Nanobody substitutions against ribosomal protein uL18

The target is large ribosomal subunit protein uL18 from Dehalococcoides mccartyi.

Target sequence: MAKVNAREARIVRHERLRKKVSGTEARPRLCVFRSIENIYTQVINDNCGSTLVQASTKDAELKAELDGKTKTEQAVVIGNLIAKRSLEAGISEVVFDRGGYKYHGRVKALAEAARSGGLKF

Starting nanobody (VHH), numbered sequentially along the chain: EVQLVESGGGLVQPGGSLTLSCAASGFTFSLYENAWYRQAPGKKRELVAGIPSSGIALYMDSVKGRFTISRDNAKNSVYLQMNSLRAEDTAVYYCATLRERGGKYYPVWGQGTLVTVSS

The predicted pose of the binder on its target:
């Protein structure tokens, strides 16, 4: 029995059933990328392939605020920041794209902070 | 077995171009983020470019506009097109993906391919 294949097969079936997420200028796409040590988020107009707003734990201005926090707490900081920057850019509504991973951990923390910060999705 | 195999490294002059390739096997490639990291002599391994499964590519500031990450899900491959290469781009380049086990994520690395930018 191929356990690795079975789990991956469930993930593939889930992807086949999901509709494609695409952002427009009026309702851009909020997406998340996780690296080993950092979390990055972008608000994207998929019609032109532009990043309208972005935030990440690599932002130098955040170094002191992020120091001493867990990865999940850092995700909350980034969620609040992307919401603030989006609203300042005139963006209040987005389509959330969790990047094909489950809605939990750092991805969930970021998304809930962004929603609490005023983004609608 | 999960495997990532990099290729395409070599010696190139400043201003030159290279294309790195990473062939993946042992997992469903299209469902995972993929990334290129690099490690210069005496430095920590650092993210160069990342490609989410369904998002827009991300780049470190020093390579934006010069490097392009792409993926071909049918071939289970990720690529890094490197243009306008500089001496500071000299490093071993690693293909990576994040795997999930028990709600935690951990990296899987390739063996690396050396890029040397020298006149």

All structures and binding effects described here are model predictions, not experimental measurements.

Design 1. E33F/G55Q, in CDR1 and CDR2, yields a binder predicted to grip the target less firmly than the starting design. Neither binder settles into a reliable pose, so no contacts explain the drop, and the two substitutions cannot be judged separately. The starting sequence remains the working design.

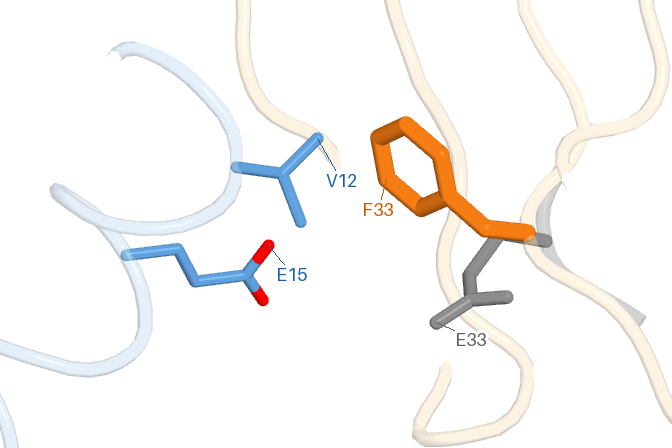
E33F near target V12 and E15, with the old binder laid onto the new pose; the old side chain is gray, the new one orange and target residues blue. Only one of the repeated predictions is pictured each time, with dashes for its possible hydrogen bonds; a bond that most other predictions lack is treated as absent in the text.

Design 2. E33D/Y105F, in CDR1 and CDR3, seems to enhance predicted affinity. A defined pose appears, in which binder D33 rests against target F33 and hydrogen bonds to target Y101, while binder F105 lies along target R34, S35 and I36. The acid is shorter by a methylene and the ring has lost its hydroxyl; either could improve the fit. Both substitutions enter the working design.

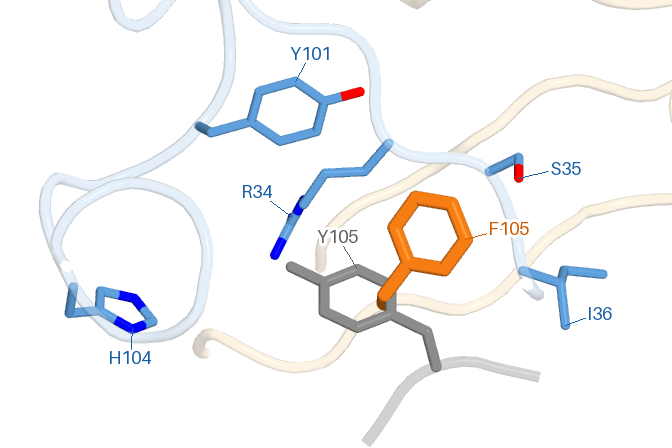
Y105F with target R34, S35, I36, Y101 and H104.

Design 3. I56T/E100W, in CDR2 and CDR3, seems to hurt predicted binding severely. In the working design, I56 touches target I44, G49 and S50, and its backbone hydrogen bonds to target Q42. Binder E100 forms a salt bridge with target R34, leans on target Y101 and bonds to the backbone of target K102. The variant cannot be placed reliably. Lost hydrophobic surface, lost charge pairing or the bulk of tryptophan could each be responsible, and neither substitution is kept.

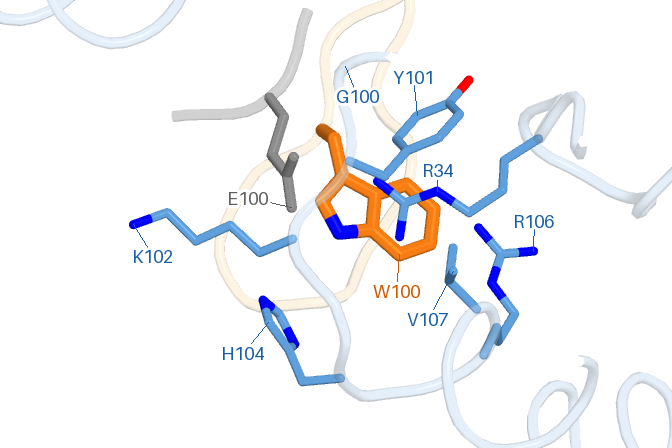
E100W laid onto the earlier pose, near target R34, Y101, K102 and H104.

Design 4. Logged L31S, in CDR1. Predicted affinity for the target: worsened. Binder L31 sits against E15 on a target helix, whereas the serine variant has no dependable pose. A small polar side chain probably cannot supply the packing surface of leucine, so L31 stays.

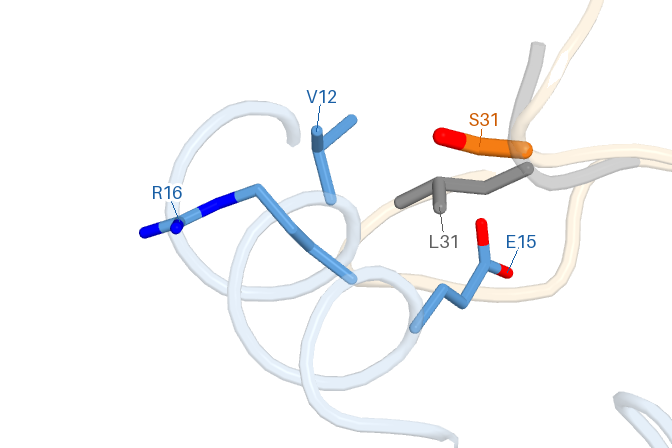
L31S laid onto the earlier pose, beside target V12, E15 and R16.

Design 5. The L58W variant, altered in CDR2, is predicted to bind the target much worse. Binder L58 nestles against the aromatic rings of target F33 and Y40, and with tryptophan the pose becomes uncertain. Both side chains are hydrophobic, so size and shape are the likelier problem: a rigid indole may not fit where leucine does. L58 is retained.

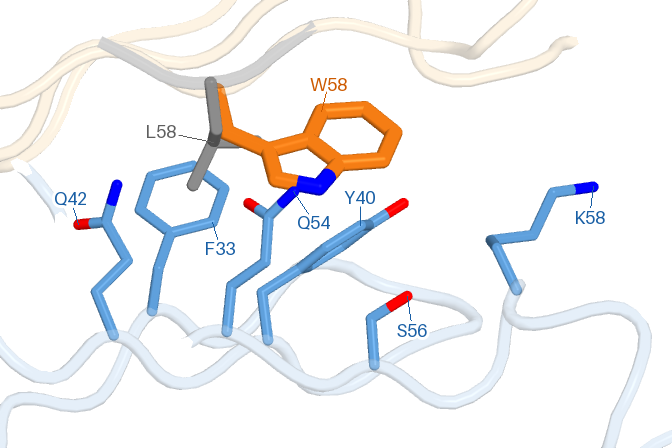
L58W laid onto the earlier pose, near target F33, Y40 and Q42.

Design 6. Within the binder's CDR1, the Y32R change sharply decreases computed affinity. Y32 has no persistent target contact in this pose, and the arginine variant has no clear placement, so the contacts do not explain the loss. Tyrosine may support the loop, or added positive charge may be unwelcome near a basic target. The working design keeps Y32.

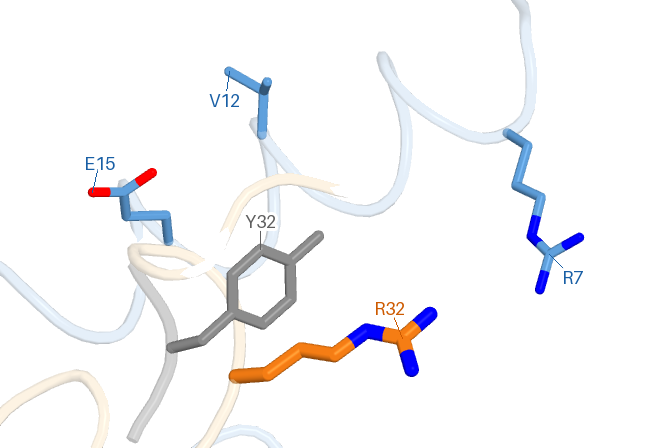
Y32R with target R7, V12 and E15.

Design 7. G50L/E100S, in CDR2 and CDR3, yields a binder expected to grip the target far less firmly than the working design. Binder G50 only grazes target F33, and a leucine there could crowd the interface. Serine at binder position 100 lacks the charge and reach that let glutamate pair with target R34. No trustworthy pose emerges, and the pair is dropped without showing which substitution matters more.

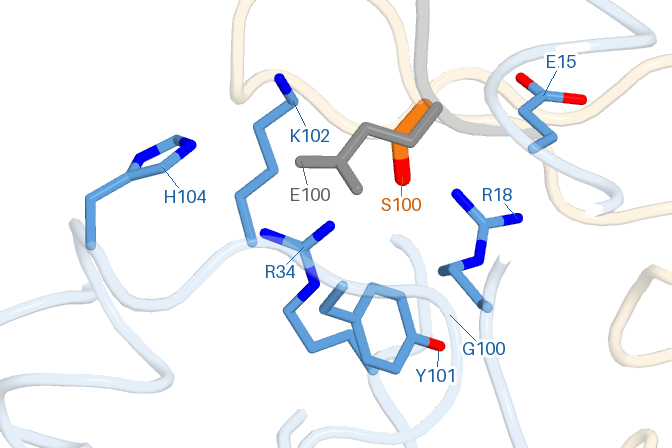
E100S laid onto the earlier pose, near target R34, Y101 and K102.

Design 8. R99G, in CDR3, seems to leave predicted affinity essentially intact. Neither arginine nor glycine holds a lasting contact with the target, which may be why removing a large charged side chain matters so little. With no clear gain, R99 stays in the working design.

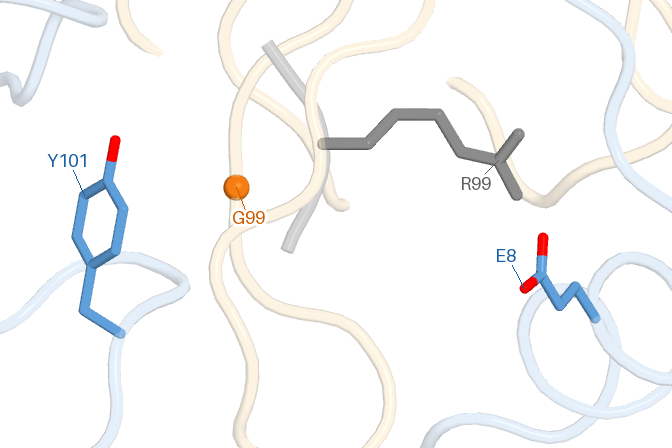
R99G with target E8 and Y101.

Design 9. S54N, in CDR2, seems to matter little for modelled binding. Both residues hydrogen bond to target D97 and, through their own backbone, to target R29. Asparagine adds some packing against target D97, but the two small polar side chains appear to do the same job. S54 is kept.

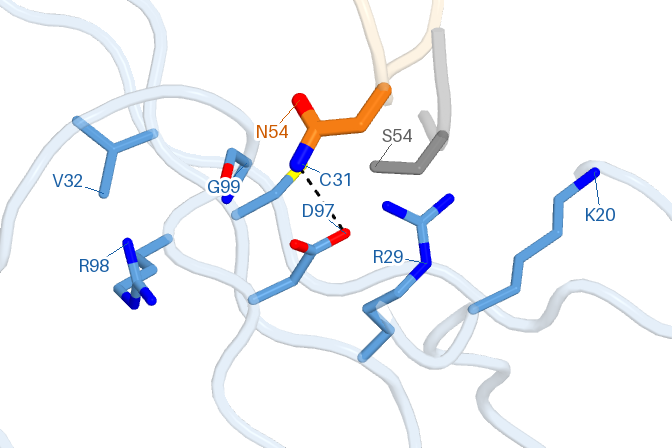
S54N among target residues including R29, C31 and D97.

Design 10. Logged D33T, in CDR1. Predicted affinity for the target: greatly worsened. Aspartate contacts target F33 and hydrogen bonds to target Y101, while the threonine variant finds no settled pose. Threonine can also form hydrogen bonds, but it branches close to the backbone and may hold its hydroxyl in an unsuitable place. The substitution is set aside.

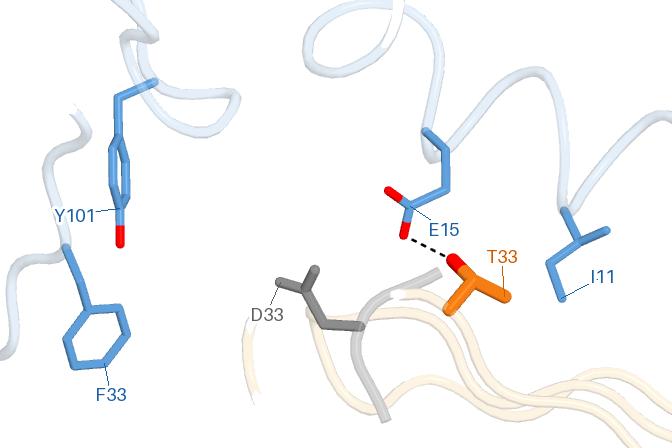
D33T with target I11, E15, F33 and Y101.

Design 11. The D33Q variant is predicted to bind the target better. Where aspartate touches target F33 and bonds to target Y101, glutamine lies against both rings and hydrogen bonds to the backbone of target R34. Its own backbone now makes the bond to target Y101. The longer, neutral amide plausibly suits a site that combines aromatic surfaces with a backbone partner.

The pose shifts as well. Binder L31 gains a backbone-to-backbone hydrogen bond with target G100, binder Y32 meets target Y101, and binder P52 meets target C31. In exchange, binder L98, E100 and F105 lose their packing against target F33, Y101 and S35, respectively. Q33 joins the working design.

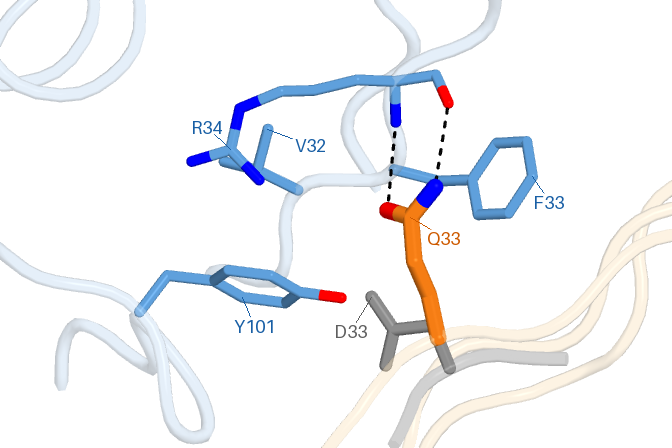
D33Q with target V32, F33, R34 and Y101.

Design 12. Within the binder, the Q33E change greatly decreases predicted affinity, and the pose is no longer defined. Glutamate has nearly the shape of glutamine, but it cannot donate a hydrogen bond to the backbone of target R34, and it would put a charge against target F33 and Y101. Since the shorter aspartate supports a pose, the placement of the charge probably matters more than its mere presence. This variant is also the starting sequence plus Y105F, which suggests that the pose in design 2 depends on E33D. Q33 stays.

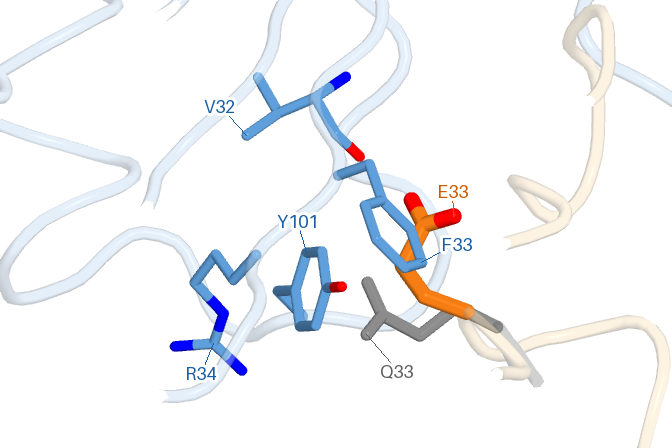
Q33E beside target V32, F33, R34 and Y101.

Design 13. E100A, in CDR3, yields a binder predicted to hold the target far less firmly than the working design. In the current pose, binder E100 lies against target K102 and H104, hydrogen bonding to the backbone of the first and also to the second. The alanine variant has no reliable pose, presumably because a methyl group cannot make those bonds. This single substitution shows that E100 matters in its own right, which designs 3 and 7 leave open, and the glutamate is retained.

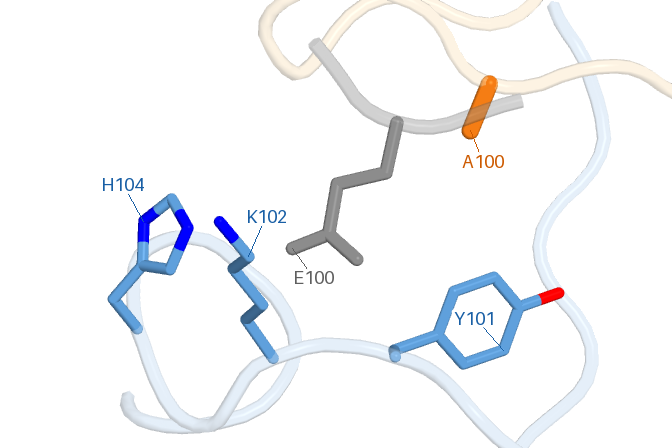
E100A with target Y101, K102 and H104.

Design 14. Q33K seems to diminish computed affinity steeply. Glutamine's fit against target F33, R34 and Y101 gives way to an uncertain pose. Lysine can donate hydrogen bonds, but it is longer, lacks the flat amide and would bring a positive charge close to target R34. The site appears to select for geometry as well as polarity, and Q33 remains.

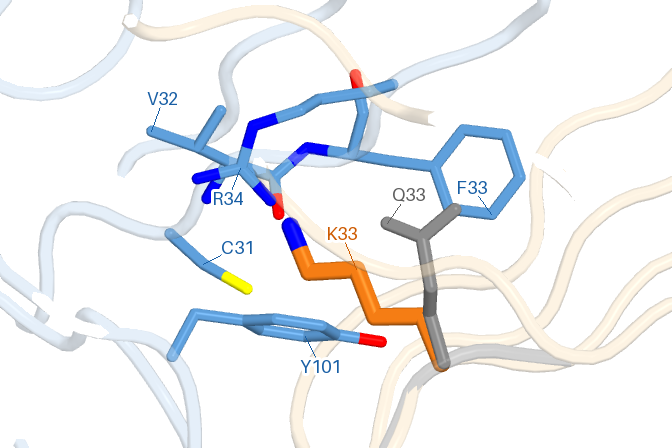
Q33K laid onto the earlier pose, near target F33, R34 and Y101.

Design 15. P52Y, in CDR2, seems to hurt predicted binding badly. Binder P52 fits against target C31 and F33 on a strand, and the tyrosine variant cannot be positioned with confidence. The large ring may clash there, or the loop may need the backbone restraint that proline provides. P52 is kept.

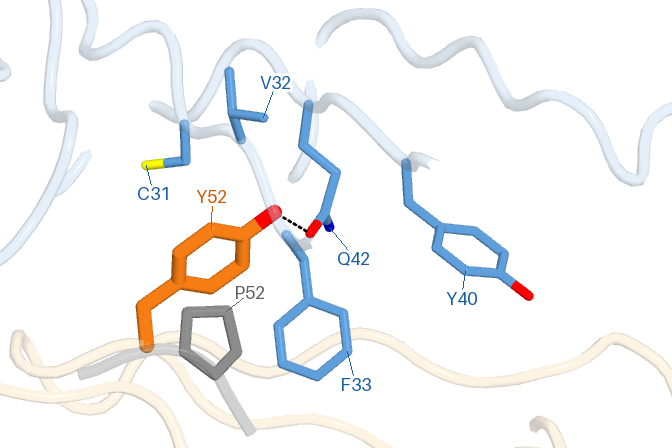
P52Y with target C31, V32, F33, Y40 and Q42.

Design 16. Logged F105E, in CDR3. Predicted affinity for the target: greatly improved. In the working design, phenylalanine lies against target R34, Y101 and H104. Glutamate still rests on target R34 and forms salt bridges with both it and target R106. Binder E100 also regains its salt bridge with target R34 and its packing against target Y101, while binder I56, M60 and E100 lose packing against target G49, Y40 and K102, respectively.

Two CDR3 carboxylates now face a basic patch on the target. Charge pairing, which neither tyrosine nor phenylalanine offers at binder position 105, is the likely source of the gain. E105 is carried into the working design.

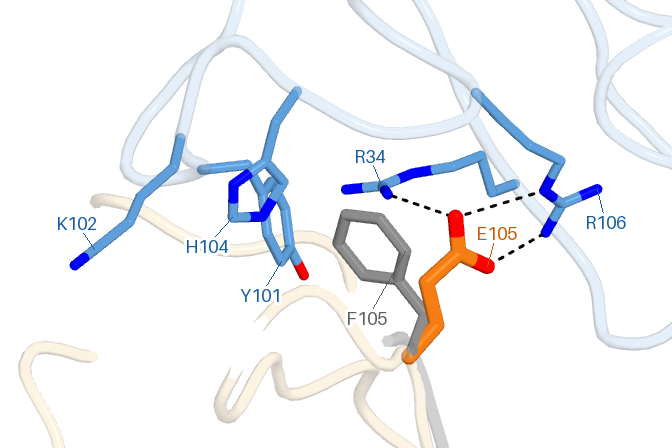
F105E with target R34, Y101, K102, H104 and R106.

Design 17. The Y32R variant, now built on the Q33 and E105 background, is predicted to bind the target worse. Here binder Y32 hydrogen bonds to the backbone of target G100 and lies against target G100 and Y101. Arginine preserves that bond and the Y101 contact but not the packing against G100. Binder L31 also loses its backbone bond to target G100, although binder S53 picks up a contact with target G99. As in design 6, the aromatic ring may help hold CDR1 in shape, and Y32 stays.

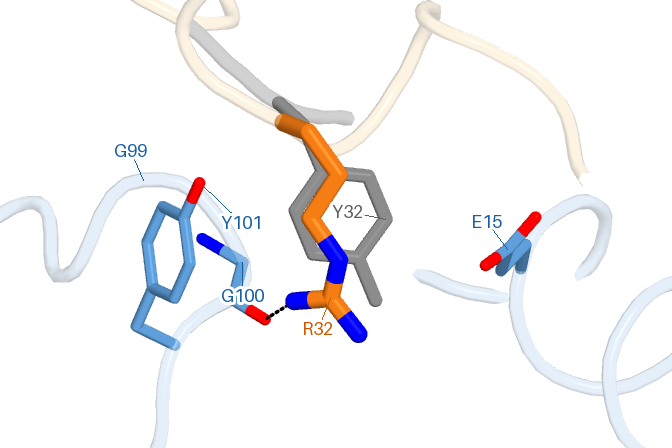
Y32R with target E15, G99, G100 and Y101.

Design 18. Within the binder, the L31Y/L58H change in CDR1 and CDR2 strongly decreases predicted affinity. Binder L31 touches target R18 and shares a backbone hydrogen bond with target G100, whereas Y31 holds no stable contact. Binder H58 still meets target F33 and Y40, as leucine does, though with a more polar ring.

The pose moves, and binder Y32 no longer rests against target G100 and Y101. Binder Q33 trades its backbone bond to target Y101 for a side-chain one, while binder P52 touches target G99 and binder S53 bonds to that residue's backbone. The lost contacts cluster in CDR1, but neither substitution is tested alone, so the cost cannot be assigned. Both are discarded.

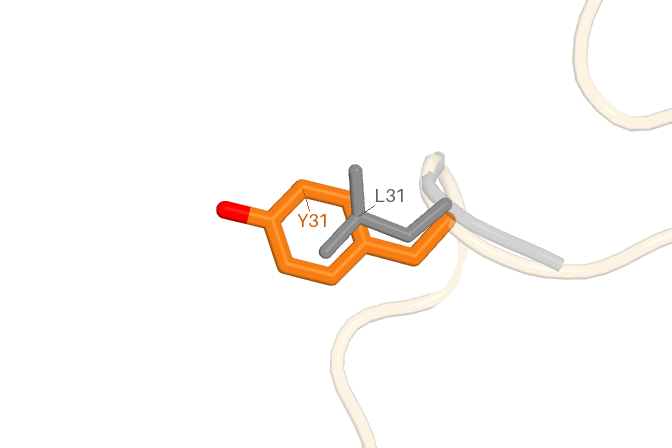
L31Y with the old binder laid onto the new pose and no target residue close enough to draw.

The best design overall is design 16, which differs from the start by E33Q/Y105E. It is predicted to bind far better than the starting nanobody, and its interface is modelled with confidence.

Final sequence: EVQLVESGGGLVQPGGSLTLSCAASGFTFSLYQNAWYRQAPGKKRELVAGIPSSGIALYMDSVKGRFTISRDNAKNSVYLQMNSLRAEDTAVYYCATLRERGGKEYPVWGQGTLVTVSS

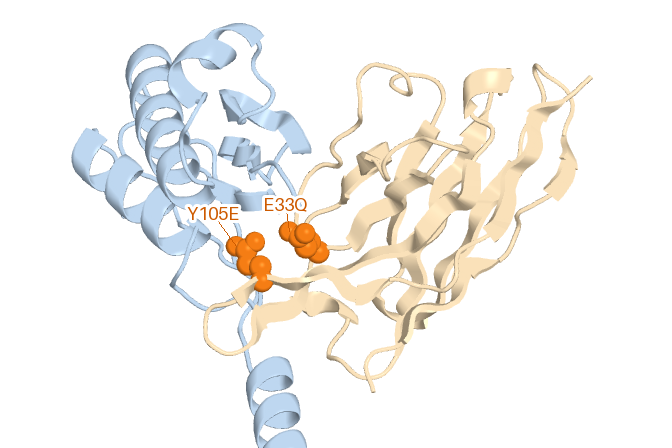
The final complex, with the target in pale blue, the binder in pale orange and the side chains that differ from the start as orange spheres.

Against this target, the predictions favor glutamine at binder position 33, where it contacts target F33 and Y101 and bonds to the backbone of target R34. Aspartate is a second choice. They also favor glutamates at binder positions 100 and 105, both pairing with target R34 and the latter reaching target R106 as well.

Around these, the predictions favor modestly sized nonpolar side chains along the target's strands: binder P52 on target C31 and F33, and binder L58 on target F33 and Y40. Binder I56 covers target I44, S50 and T51, though it is never varied alone. In CDR1, leucine at 31 and tyrosine at 32 are preferred next to the target loop bearing G100 and Y101. Other modelled contacts go untested, including binder T28 with target E15, binder L47 with target F33 and Y40, binder L98 with target R34 and Y101, and binder Y37, P107 and W109 around target I36.

Binder position 99 tolerates glycine, and position 54 tolerates asparagine. The predictions disfavor large aromatics at binder positions 52 and 58, serine at 31, arginine at 32, threonine, glutamate or lysine at 33, and giving up the acid at 100 or 105.